# Tuning a helical minibinder against an SHSP domain

The surface this binder covered was made of the target's N-terminal tail and the strand following it, a second strand running into a hydrophobic loop, and part of a loop near the C-terminus. The target was an SHSP domain-containing protein from the TACK group, possibly just one domain of it. Every structure and binding effect here was computed rather than measured, so any of them may be mistaken.

Target sequence: MVDQIKLSMDIPGVEKKNLELKVSEKTVIVRASAVIGKRNVHYYRRIDLPVEIDPDSVKARLTAGVLEITARIKPRGFREVTVE

Starting binder, 94 residues: SQKEADKKAFEIANRAMKAFTSGNLDKGKELLKELKKFAAENPQLSREMVELIHAVIKFLKREHKKQAEDGEESREIEKLLNEIEKKAEERLAN

Computed backbone of the complex, before any changes:
Amino acid sequence: MVDQIKLSMDIPGVEKKNLELKVSEKTVIVRASAVIGKRNVHYYRRIDLPVEIDPDSVKARLTAGVLEITARIKPRGFREVTVE
Amino acid sequence: SQKEADKKAFEIANRAMKAFTSGNLDKGKELLKELKKFAAENPQLSREMVELIHAVIKFLKREHKKQAEDGEESREIEKLLNEIEKKAEERLAN
Repeated sequence: MVDQIKLSMDIPGVEKKNLELKVSEKTVIVRASAVIGKRNVHYYRRIDLPVEIDPDSVKARLTAGVLEITARIKPRGFREVTVE
Repeated sequence: SQKEADKKAFEIANRAMKAFTSGNLDKGKELLKELKKFAAENPQLSREMVELIHAVIKFLKREHKKQAEDGEESREIEKLLNEIEKKAEERLAN
């Protein structure tokens, strides 16, 4: 069943120690910095998500300047309840 | 089956989200065309999936507006997003 959203963004030159990722049910905030050549470069991105997510499910991977983020969508609709 | 159609539609939508957030507008446009065609060919998509597609399209419209430069590709993407949004709204109105 489909239950994850996936995002990708380029943040060239960023090392993990200079990357801050904050999430809520509705928002992803990326702050990062890098030195490219002799200049400091700062990245800021706020993404207002299409659906609510479970913040505890968020996974992020930084590889070769590409930040990939996955998150589980919060369950929607009715739940079946066990009757004892 | 509805479950198979829902899964495929969401896979296309996810690829579009990745493309747009990474700034790959050529790939994003291809994926929107694919999503539009797939949705039209699969009237059995669940209401839940149509709602999800609608939310994703609204998200992509916001992301595209942030990046929009005047140009034919940008206008083609905007047209595709509006067309998919309209079709989703029509399906949800029933």

The binder's helix 1 ran along target Val2 to Ser8, while helix 3 lay across target Arg45 to Pro50. Each mutant was built on and compared with the best design so far, called the template.

## 1. E48H and F59N

Predicted binding verdict for E48H with F59N: much worse. Binder Glu48 had no stable partner, but Phe59 had rested on target Ile47, Asp48, Leu49 and Pro50. The mutant could not be placed reliably. Trading that ring for a small polar amide was the likelier cause, though neither substitution was tested alone.

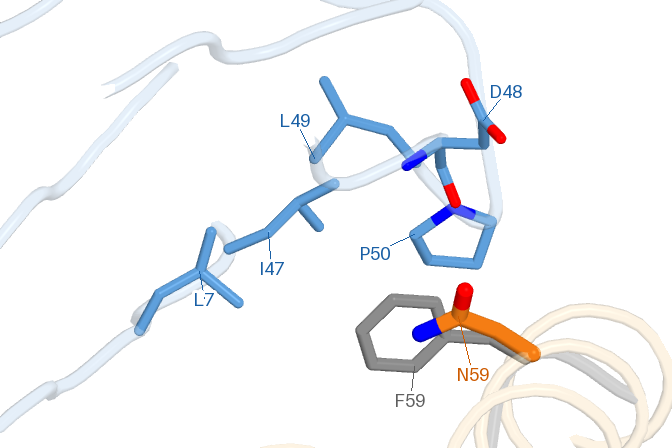
F59N overlaid on the template's pose, with the old side chain gray, the new one orange, and target Leu7 and Ile47 to Pro50 blue. Here and below, any dashes link polar atoms that lie close in one sampled model; the text counts only contacts that most of the models share.

## 2. F10L

Upon F10L, the complex was predicted to form more readily. On helix 1, Phe10 had touched target Val2, Gln4 and Ile73, whereas leucine lay against Val2 and Asp3. A smaller aliphatic side chain may have fitted the target's tail more comfortably. This mutant became the template.

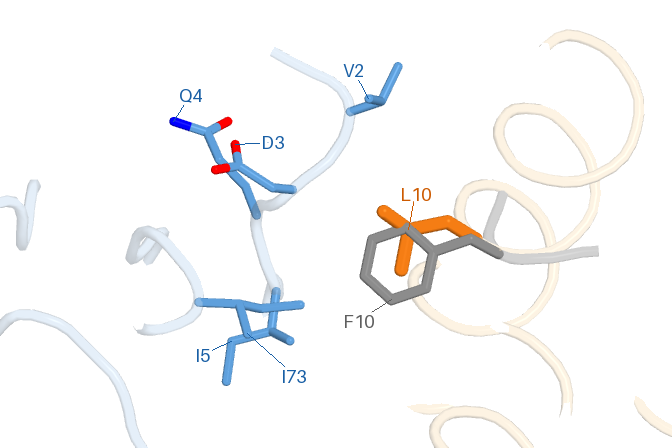
F10L beside target Val2 to Ile5 and Ile73.

## 3. K18E and F59L

As a result of K18E and F59L, modelled affinity fell sharply. Binder Glu18 kept the lysine's contacts with target Lys6 to Ser8, but Leu59 reached only Ile47 and Pro50. Binder Leu52 also left target Ile73, and new helix 1 contacts did not compensate. Either the charge reversal or the reduced hydrophobic cover could have been responsible.

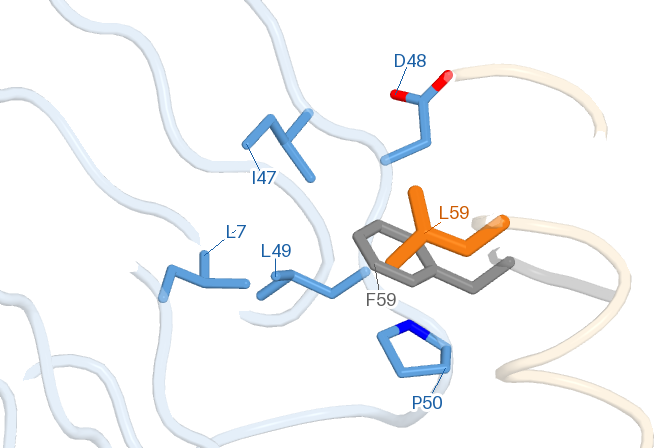
F59L with target Leu7 and Ile47 to Pro50.

## 4. S22A

The computed verdict on S22A was steady binding. Alanine, like serine, sat against target Ser8 and shared a main-chain hydrogen bond with it, which suggested that the hydroxyl was dispensable. The template kept Ser22.

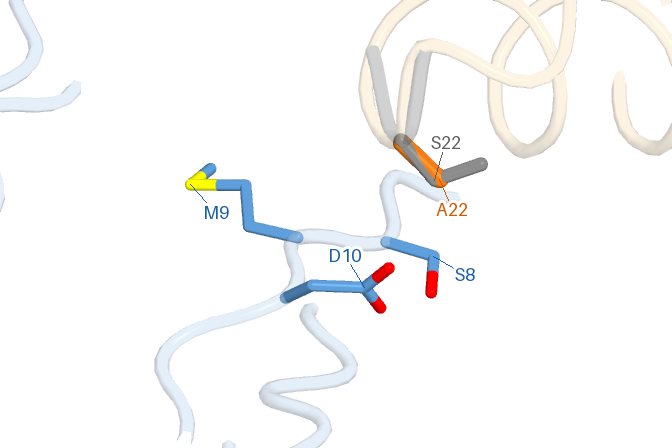
S22A near target Ser8, Met9 and Asp10.

## 5. K7E and L52E

With K7E and L52E, the modelled complex formed far less readily. Binder Lys7 had leaned on target Val2, and Leu52 on Val51 and Ile73, but no dependable arrangement emerged afterwards. Carboxylates are costly to strip of water, so either could have been unwelcome beside these nonpolar partners.

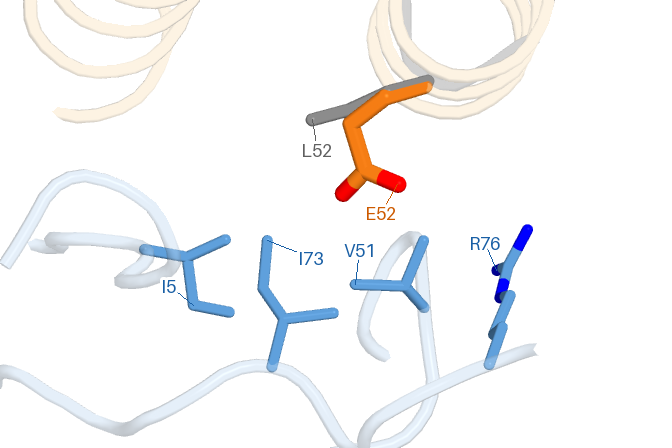
L52E superimposed on the template's pose, near target Ile5, Val51, Ile73 and Arg76.

## 6. N14Y and T21H

N14Y and T21H caused a large drop in predicted affinity. Binder Asn14 had hydrogen-bonded to the backbone of target Gln4 and Lys6, and Thr21 to that of Ser8. The mutant's binding position was uncertain, perhaps because bulky rings could not reproduce those close-range bonds.

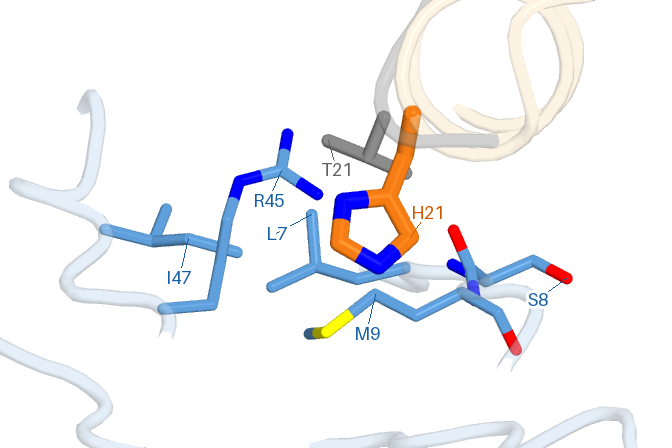
T21H laid over the template's pose, among target Leu7 to Met9, Arg45 and Ile47.

## 7. L52M and F59Y

Expected binding for L52M with F59Y: greatly worsened. The original side chains had covered target Ile47 to Val51 and Ile73, and the mutant found no convincing placement. Both substitutions were conservative, hinting that this patch was sensitive to shape or to an added hydroxyl.

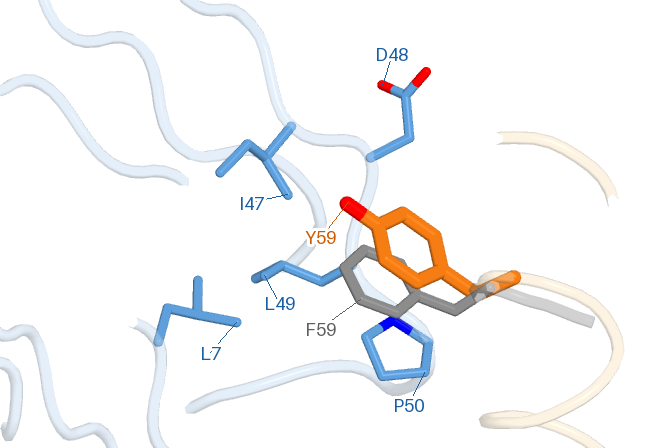
F59Y set onto the template's pose, by target Leu7 and Ile47 to Pro50.

## 8. L10Y

After L10Y, the complex was computed to form much less readily. Tyrosine retained leucine's contacts with target Val2 and Asp3, reached Gln4, and hydrogen-bonded to the backbone of Asp3 and Gln4. Those gains did not explain the loss, although leucine had now outperformed both aromatic residues here.

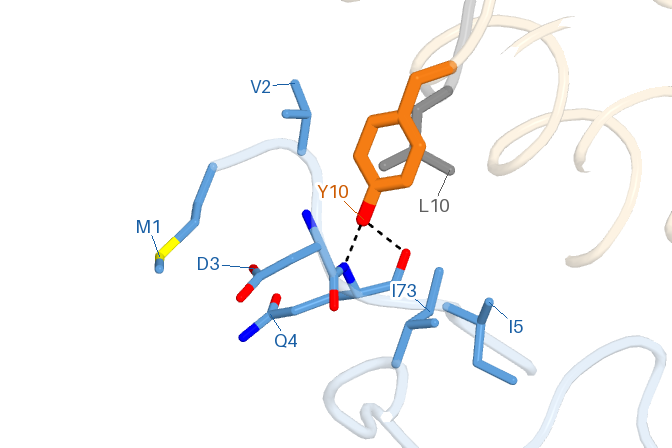
L10Y alongside target Met1 to Ile5 and Ile73.

## 9. K7F

As a result of K7F, predicted affinity decreased. The ring met target Val2 just as lysine had, while far away binder Lys66 lost its hydrogen bond to the backbone of target Arg46. The local contacts offered no clear reason.

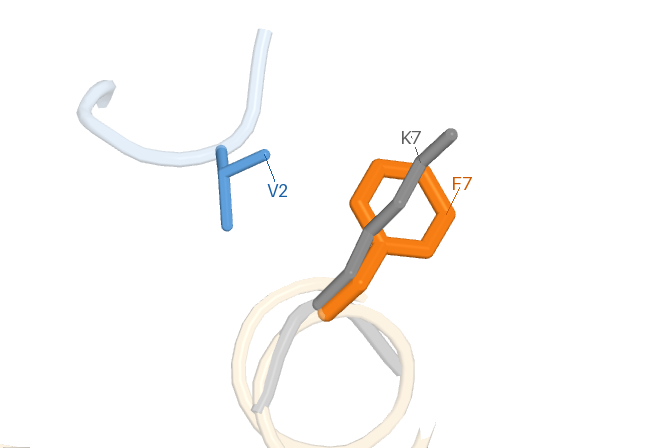
K7F next to target Val2.

## 10. L52I and A55I

The modelled verdict on L52I with A55I was far weaker binding. Binder Leu52 had contacted target Val51 and Ile73, and Ala55 had sat against Pro50; the mutant had no trustworthy binding geometry. Beta-branched side chains may have crowded the loop or suited helix 3 poorly.

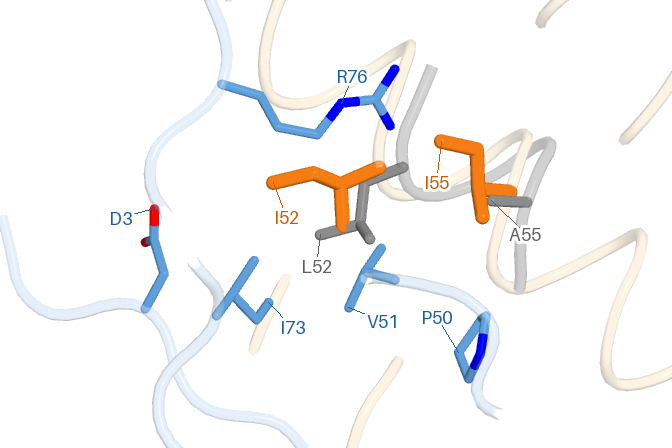
L52I and A55I with target Pro50, Val51, Ile73 and Arg76.

## 11. E63Q

Upon E63Q, the complex was expected to form less readily. Binder Glu63 had made a salt bridge with target Arg45, which neutral glutamine only grazed. The bond from binder Lys66 to target Arg46 also disappeared, and either loss might have contributed.

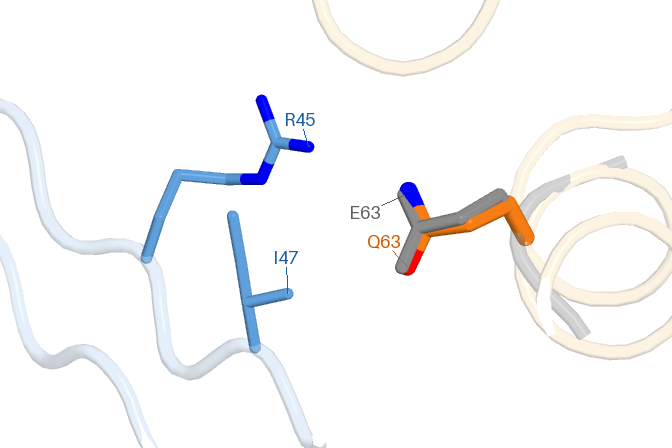
E63Q beside target Arg45 and Ile47.

## 12. T21D and A55Q

Following T21D and A55Q, computed affinity dropped steeply, and the binder docked differently. Its residue 21 exchanged hydrogen bonds with target Ser8 and Arg45 for a salt bridge to Arg76, while residue 55 moved from Pro50 to Ile5 and Lys6. One or both new side chains probably fitted the original site badly.

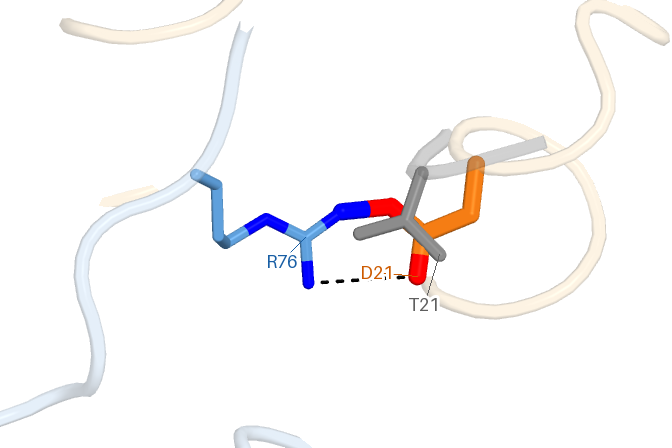
T21D near target Arg76, with the template overlaid on the mutant's pose.

## 13. K18M and M49R

Predicted binding verdict for K18M with M49R: improved. Binder Met18 preserved the contacts with target Lys6, Leu7 and Ser8 and added Glu68. On helix 3, Arg49 formed a salt bridge with target Asp3, where methionine had lacked a lasting partner.

Either gain could have outweighed what was lost, namely binder Leu52's contact with target Val51 and binder Lys66's bond to target Arg46. Both substitutions joined F10L in the template.

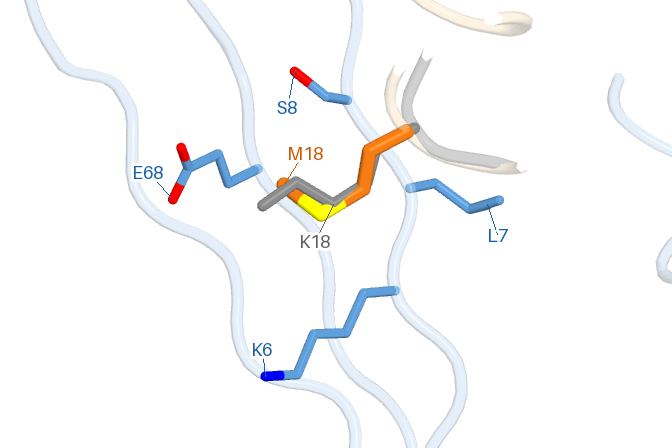
K18M with target Lys6, Leu7, Ser8 and Glu68.

## 14. N14K

With N14K, the predicted complex formed far less readily. Lysine abandoned asparagine's backbone bonds to target Gln4 and Lys6, instead pairing with Asp3 and touching Ile73. Binder Met18 and Leu52 also lost target Glu68 and Ile73, respectively. A salt bridge was apparently no replacement for a short amide matched to the strand.

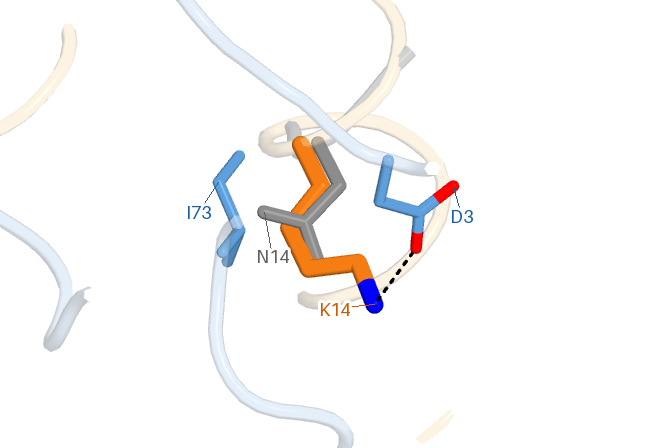
N14K near target Asp3 and Ile73, with the template superimposed on the mutant's pose.

## 15. M17K and T21H

M17K and T21H greatly reduced modelled affinity, and the binder shifted. Its residue 17 left target Ile5 to bond with the backbone of Pro50, and residue 21 left Ser8 and Arg45 for Arg76. Every replacement of Thr21 had accompanied a disturbed complex, though always alongside another substitution, here one that put charge at a hydrophobic contact.

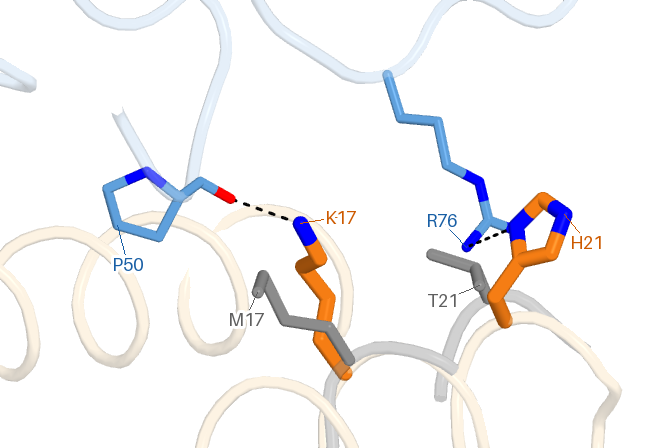
M17K and T21H by target Pro50 and Arg76, with the template laid over the mutant's pose.

## 16. L10R and M18S

The computed verdict on L10R with M18S was much poorer binding. Binder residue 10 stayed against target Asp3 and gained a salt bridge to it. Ser18 hydrogen-bonded to the backbone of target Lys6 and Ser8, but retained only Leu7 of methionine's packing partners. The polar gains may not have repaid the lost nonpolar surface.

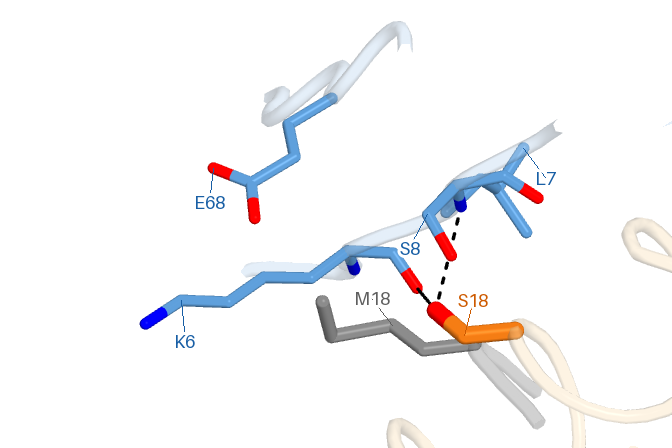
M18S among target Lys6, Leu7, Ser8 and Glu68.

## 17. E51K and E63Q

Upon E51K and E63Q, the complex was predicted to form about as readily as before. Binder residue 51 lost a glancing contact with target Arg76, and Gln63 again gave up the Arg45 salt bridge. Lys51 may have offset that cost, or the bridge may have mattered less in this template. Neither substitution was kept.

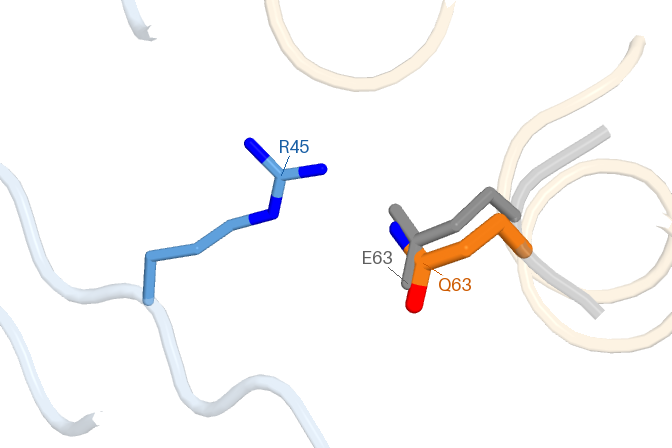
E63Q next to target Arg45.

## What the target wanted

The best design carried F10L, K18M and M49R. It was predicted to bind far better than the starting binder, with a confidently modelled interface.

Final sequence: SQKEADKKALEIANRAMMAFTSGNLDKGKELLKELKKFAAENPQLSRERVELIHAVIKFLKREHKKQAEDGEESREIEKLLNEIEKKAEERLAN

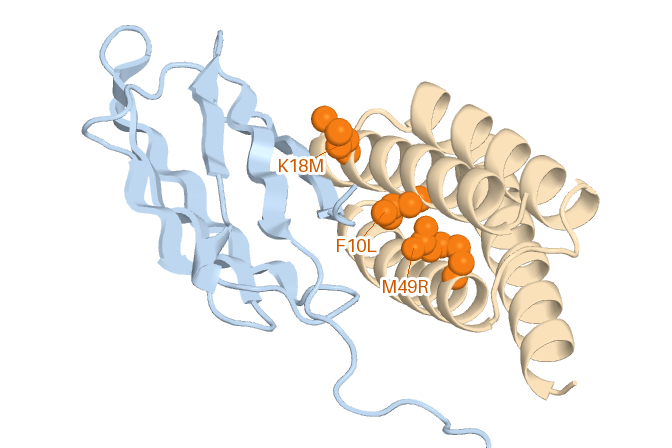
The whole final complex, with the target pale blue, the binder pale orange, and the F10L, K18M and M49R side chains as orange spheres.

On helix 1, the predictions favored short polar side chains, Asn14 and Thr21, bonding to the backbone of the target's first strand. Nonpolar packing surrounded them, with leucine preferred over an aromatic at 10 and methionines at 17 and 18. Position 22 bonded through its main chain and accepted serine or alanine.

On helix 3, they favored Leu52, a small Ala55 and Phe59 over the patch around target Ile47, Pro50 and Ile73, alongside the untested binder Val56. Binder Arg49 and Glu63 complemented target Asp3 and Arg45, although the former was never tested alone and the evidence for the latter was mixed.

The changes to avoid, judging often from paired substitutions, were bulk or charge at binder positions 14 and 21, rings at 7 and 10, and polarity or altered shape against the hydrophobic patch. Extra hydrogen bonds or salt bridges did not by themselves ensure better predicted binding.